Designing an antibody Fv against a PemK/MazF family toxin

Our target is a type II toxin-antitoxin system PemK/MazF family toxin from Erysipelotrichaceae: MISRGDIYYADLGTRYLCEQGGVRPVVILQNNKGNAFGPTTIIAPITSQSKDKRLLPTHMSIHYRHLHQNSMILFEQIRTIDKSRLSDYICHMRKEDIKQMDLIIGVSLGLKGSKSYEL

Our starting binder is this Fv: VH: QVQLVQSGAEVKKPGASVKVSCKASGFTSTINGTHWVRQAPGQRLEWMGWIILIGGITIYDAKFQGRVTITRDTSASTAYMELSSLRSEDTAVYYCARRQNPGIGMAVWGQGTLVTVSS VL: DIVMTQSPDSLAVSLGERATINCKSSQSLLTYSGKVIRLAWYQQKPGQPPKLLIYWASTRFSGVPDRFSGSGSGTDFTLTISSLQAEDVAVYYCKQSYDGTTFGGGTKVEIK

In silico complex, binder last:
Amino acid sequence: MISRGDIYYADLGTRYLCEQGGVRPVVILQNNKGNAFGPTTIIAPITSQSKDKRLLPTHMSIHYRHLHQNSMILFEQIRTIDKSRLSDYICHMRKEDIKQMDLIIGVSLGLKGSKSYEL
Amino acid sequence: QVQLVQSGAEVKKPGASVKVSCKASGFTSTINGTHWVRQAPGQRLEWMGWIILIGGITIYDAKFQGRVTITRDTSASTAYMELSSLRSEDTAVYYCARRQNPGIGMAVWGQGTLVTVSS
Amino acid sequence: DIVMTQSPDSLAVSLGERATINCKSSQSLLTYSGKVIRLAWYQQKPGQPPKLLIYWASTRFSGVPDRFSGSGSGTDFTLTISSLQAEDVAVYYCKQSYDGTTFGGGTKVEIK
């Protein structure tokens, strides 16, 4: 059973342009009622951050024992995937990180009360 | 029927390396990630790391980082664990284990491989 | 790192009596959504690999007798053998898989 805030490795398939692809960690964003039913879930990809790239307000640096030290969640690249793309469970995000995640999702989707960013 | 069969016992001198194999046999066995766990005499089980069969991603416990290398040969349905710079305290039974279903890790175990490190 | 502490280190129980084994984690193993507790119990007999008994704190693995049950909160967990059988003499380990993988120190169960 997958849960919101879980981190899994997933096979996102062939990369298309700026979209994240390949086998990489992802965080589960979909609510748990949705995760319990149907063949799909909603994720954001995790990548290694580069010190040479400009960070966006939709990026979230995370630090977990079994992820790369410079791991970053890309909430501007939220997508639906078939659950069959999920491979191995890695860990579950800490409560405080999930709270921060909720704020950043709001920025990414333009919800009321979200912070604006300059780009 | 799913079965994990490990290579035979080994006796090594300090400073040497050992490579233990773990072959999945039967018709359903090789897609899930393989974990490696060791147990020194009279001691607790100690997780060493695992390899995700898809993508070849490896994750090691910090205690073994730098000395352990986990690999696989997908065509032979076999995972390997190599431990270098052996010390007497590395004397242990080494197990491989795999999940049966998503979320149910280490449901199937190999028979164990005794590695003895002595001068 | 998550530390797993078992108690007692060993216990002796008469045949047919209840055995209770405790396991504590240094942090909650409950997912934030409250759906899953990432704790498992294993049985290991001498010269054998561990066998999975319980996963998700309270779910029995296939083929495990009803006398084995697991319970617990986010940090405090119990394995209960309701009526000890001779074949239940073993060392029992808890394991967390919330972040990485960590086993407890084990609890040896003997017949009194």

H: and L: mark the binder's heavy and light chains, each numbered sequentially, and unprefixed residues belong to the target. All structures and binding outcomes here are computed, and none has been measured.

The site centres on the target stretch from S87 to H92. The heavy chain meets S87, D88 and Y9, the light chain meets Y89, H92 and M1, and both reach R65 and H66. We compare each variant with the baseline, our best design so far.

Variant 1. We change T to N at position L:31, D to P at L:99, G to P at L:100 and T to S at L:102. L:T31 rests against H92, L:D99 grazes R65, H66 and C91, the L:G100 backbone hydrogen-bonds to H66, and L:T102 has no steady partner. The short version: likely worse binding. No reliable pose emerges. Adjacent prolines may distort CDR-L3, though we cannot separate the changes.

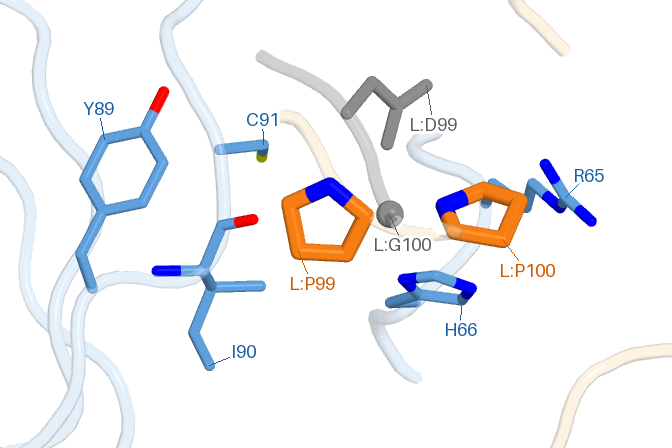
D to P at L:99 and G to P at L:100, overlaid on the baseline pose near R65, H66 and C91, with old side chains gray, new ones orange and target residues blue. Here and below, any dashes link polar atoms that lie close in one sampled model; the text goes by what most predictions agree on, which may be fewer bonds.

Variant 2. We change I to V at position H:57, Y to R at L:32, K to S at L:35 and R to N at L:38. The old residues touch, respectively, Y9; H92, K95 and I98; N32; and D6 and Y89. The binding outlook is likely negative. The pose is uncertain, but giving up both an aromatic ring and the salt bridge to D6 could be costly.

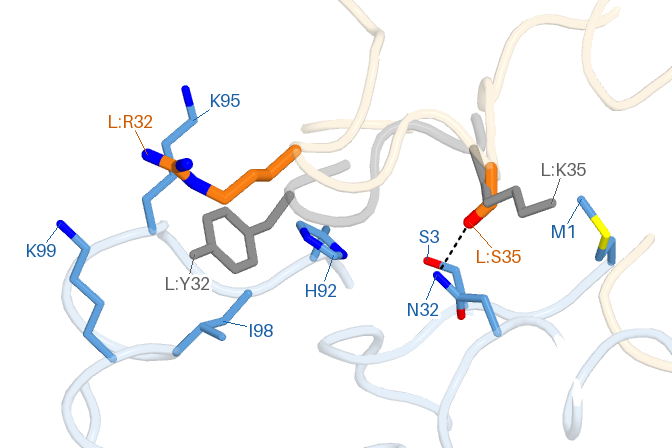
Y to R at L:32 and K to S at L:35, with N32, H92, K95 and I98.

Variant 3. We change I to W at position H:54, Y to R at L:32, Y to E at L:98 and G to A at L:100. H:I54 brushes V23, both tyrosines lean on H92, and the L:G100 backbone bonds to H66. This is likely a poorer binder than the baseline. We get no dependable contacts; perhaps charged side chains cannot replace the rings around H92.

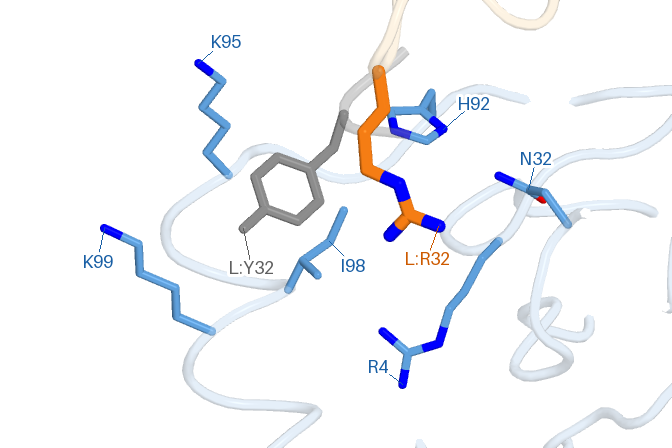
Y to R at L:32, with H92, K95 and I98.

Variant 4. We change R to V at position L:38 and T to A at L:102. The arginine pairs with D6 and lies against Y89, while the threonine has no regular contact. Were the binder to take these on, we would expect a loss of binding. The pose is unresolved. Suspicion falls on L:38, since valine has neither arginine's charge nor its reach.

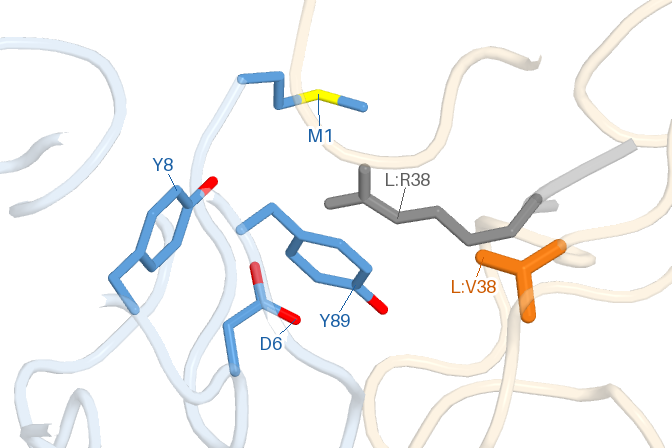
R to V at L:38, with D6 and Y89.

Variant 5. We change I to L at position H:54, Y to D at L:32, Y to H at L:98 and G to R at L:100. These sit by V23, H92, H92 again and H66. In short, binding is likely worse. Without a trustworthy pose, we can only guess that losing both tyrosines, or crowding H66 with arginine, is responsible.

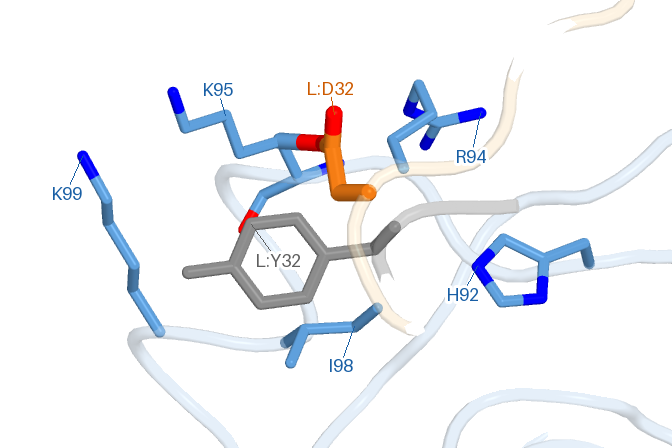
Y to D at L:32, with H92, K95 and I98.

Variant 6. We change only K to T at position L:35, where lysine lies against N32. The outlook for binding is likely neutral, so the baseline stays. Threonine just grazes M1 and S3, suggesting that the lysine contact contributes little.

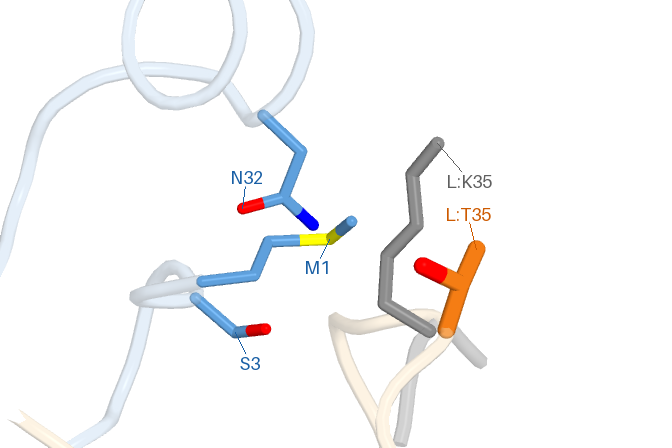
K to T at L:35, with M1, S3 and N32.

Variant 7. We change V to P at position L:36, a CDR-L1 residue in faint contact with M1 and S3. This is likely a far better binder, and it becomes the baseline. Proline settles against M1. Across the interface, H:I54 gains D11 and S87 and the H:L53 backbone bonds to D88, although the H:D61–R65 and H:R99–D88 salt bridges and the L:Y32 contact with K95 disappear. Proline may stiffen the loop in a shape that seats both chains better.

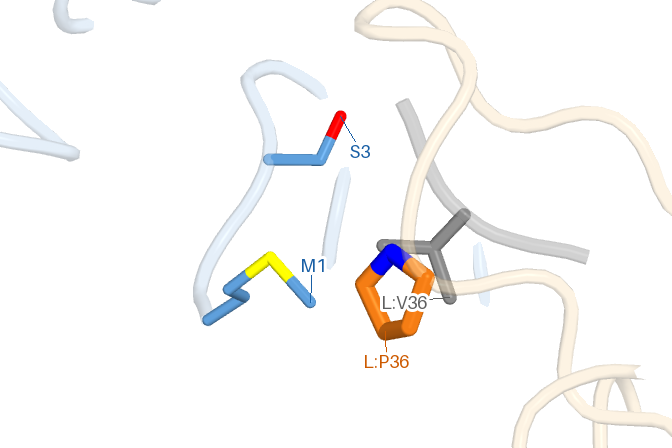
V to P at L:36, with M1 and S3.

Variant 8. We change I to L at position H:31, a CDR-H1 residue with no lasting target contact. With this change, we would expect weaker binding. Leucine reaches S87, but L:S33 loses its backbone hydrogen bond to S3. Those contacts do not clearly explain the result.

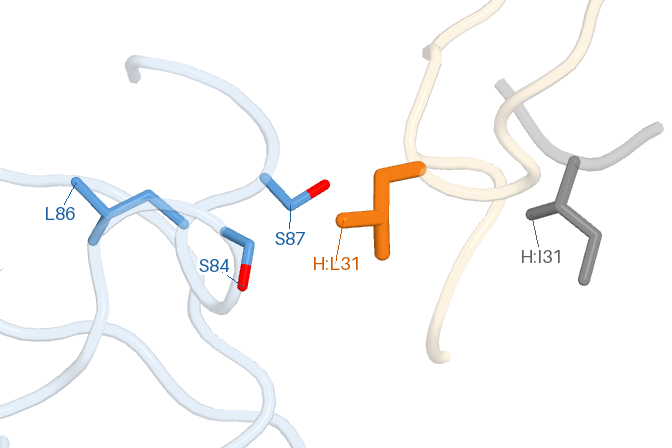
I to L at H:31, with S84, L86 and S87 and the old binder overlaid on the new pose.

Variant 9. We change K to T at position L:35, where lysine now only skims M1 and S3. The short version: likely worse binding. Threonine touches S3 and hydrogen-bonds to N32, and salt bridges to R65 and D6 appear elsewhere. However, L:Y32 loses its backbone bond to H92 and L:S33 its bonds to S3. In this setting, those loop anchors may outweigh the gains.

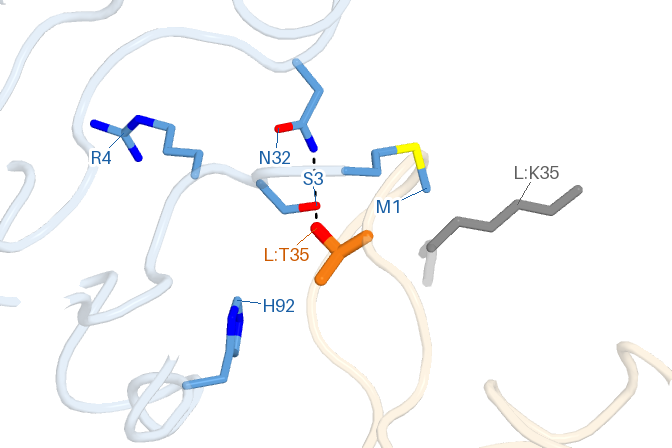
K to T at L:35, with S3, N32 and H92.

Variant 10. We change I to K at position H:54, I to V at H:57, Y to D at L:32 and K to T at L:35. H:I54 contacts D11, V23, S87 and D88; H:I57 meets Y9; L:Y32 touches R4, H92 and I98; and L:K35 skims M1 and S3. The binding outlook is likely neutral, and we keep the baseline. The pose shifts: lysine forms a salt bridge with D11, valine covers Y9 and V23, aspartate hydrogen-bonds to H92, and threonine meets S3 and H92. These gains may offset lost heavy-chain contacts with D88.

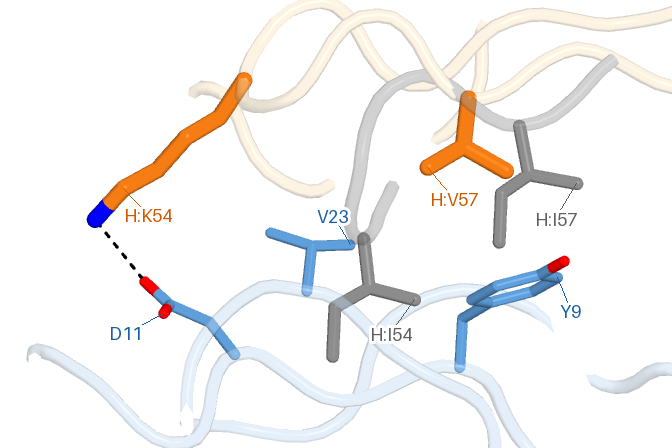
I to K at H:54 and I to V at H:57, with Y9, D11 and V23 and the old binder overlaid on the new pose.

Variant 11. We change I to Y at position H:59, Y to R at L:32, Y to E at L:98 and D to E at L:99. H:I59 touches H66, the tyrosines contact H92, and L:D99 lies against C91. This is likely a far poorer binder than the baseline. No pose is convincing. As in variant 3, replacing both tyrosines is a plausible cause.

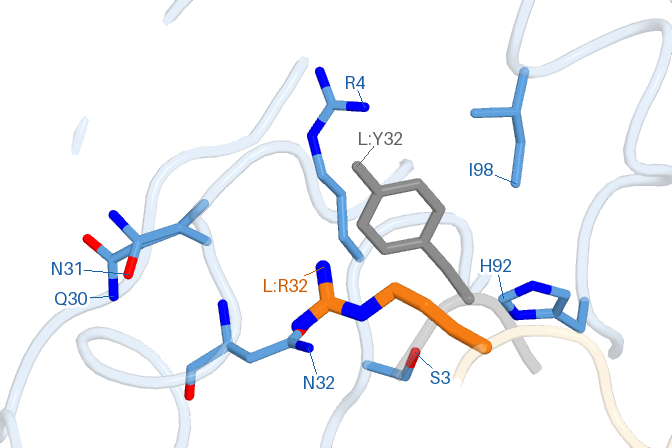
Y to R at L:32, overlaid on the baseline pose near R4, H92 and I98.

Variant 12. We change I to L at position H:31, N to L at H:32, G to D at H:103 and A to D at H:107. None has a steady target contact. Taking these on, we would expect improved binding, so all four carry forward. Only H:D103 engages the target, hydrogen-bonding to the M1 backbone. H:R99 regains its salt bridge with D88, while H:I54 trades its D88 bond for contact with A10. The new CDR-H3 anchor may help, but it is not tested alone.

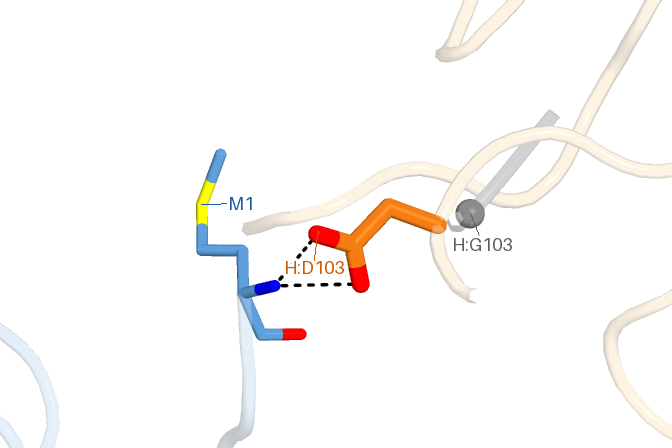
G to D at H:103, with M1.

Variant 13. We change T to S at position L:31, which rests on H92, and K to T at L:35, which brushes M1 and S3. In short, binding is likely far better, and the pair enters the baseline. Serine hydrogen-bonds to the M93 backbone and touches K95, while threonine bonds to S3. L:Y32 exchanges its H92 backbone bond for bonds to the R4 backbone and N32. Small hydroxyl side chains may let CDR-L1 settle differently. Since threonine alone was no help earlier, its value probably depends on context.

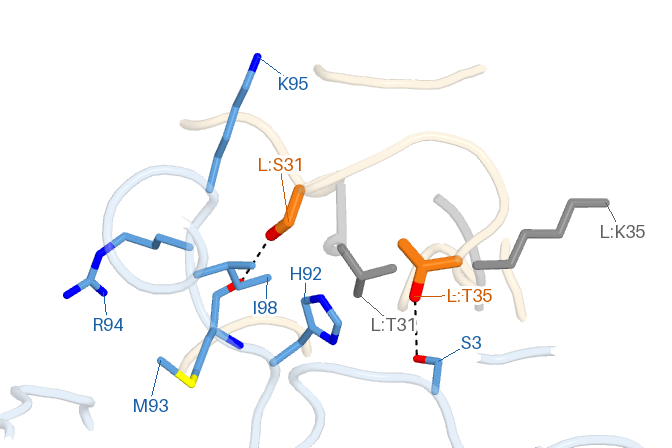
T to S at L:31 and K to T at L:35, with S3, H92, M93 and K95 and the old binder overlaid on the new pose.

Variant 14. We change I to L at position H:57, beside Y9, and D to I at L:99. This aspartate now touches Y64, bonds to the R65 backbone and forms a salt bridge with R94. The binding outlook is likely strongly negative. The pose cannot be placed with confidence. Isoleucine can make neither polar interaction, so it is the likelier culprit.

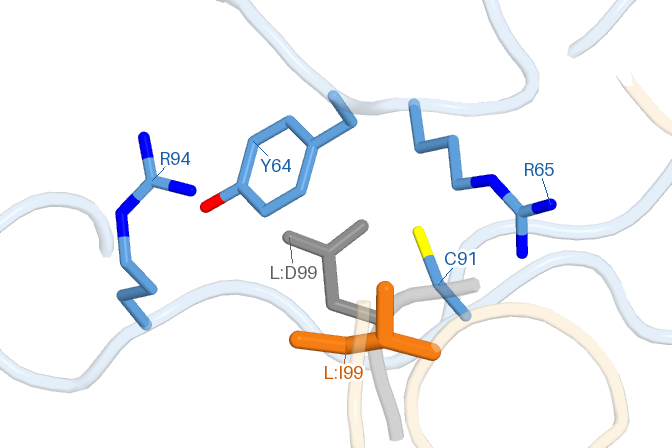
D to I at L:99, with Y64, R65 and R94.

The best design is variant 13, which retains the changes from variants 7 and 12 and is predicted to bind far better than the start: VH: QVQLVQSGAEVKKPGASVKVSCKASGFTSTLLGTHWVRQAPGQRLEWMGWIILIGGITIYDAKFQGRVTITRDTSASTAYMELSSLRSEDTAVYYCARRQNPDIGMDVWGQGTLVTVSS VL: DIVMTQSPDSLAVSLGERATINCKSSQSLLSYSGTPIRLAWYQQKPGQPPKLLIYWASTRFSGVPDRFSGSGSGTDFTLTISSLQAEDVAVYYCKQSYDGTTFGGGTKVEIK

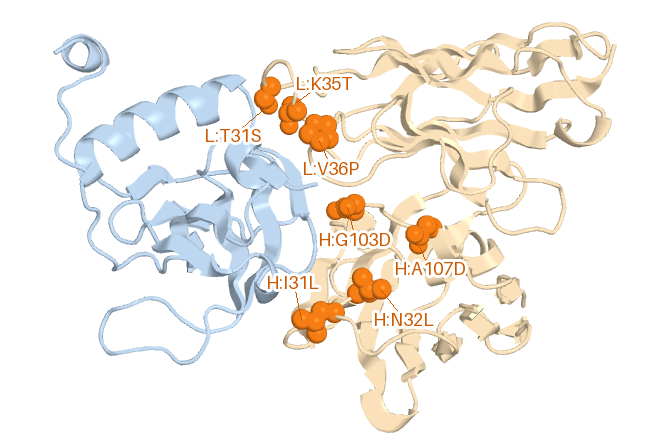
The final complex, with the target pale blue, the binder pale orange and side chains that differ from the start as orange spheres.

So what does this target want? Around H92, the predictions favor tyrosines at L:32 and L:98, with the small hydroxyl pair L:S31 and L:T35 bonding to M93 and S3. At M1 they favor proline at L:36, the only gain traced to a single change, alongside L:W56 and H:D103. Charges are matched: L:R38 meets D6, L:D99 meets R94, and H:D61 and L:D1 meet R65. Heavy-chain tryptophans at H:47 and H:50 and isoleucines at H:52, H:54, H:57 and H:59 cover Y9, V23, H66 and I90.

The predictions disfavor replacing both tyrosines, removing the charge at L:38 or L:99, and substituting L:G100. These warnings all come from combined changes, so treat them as leads, and judge each change in the company of its neighbours.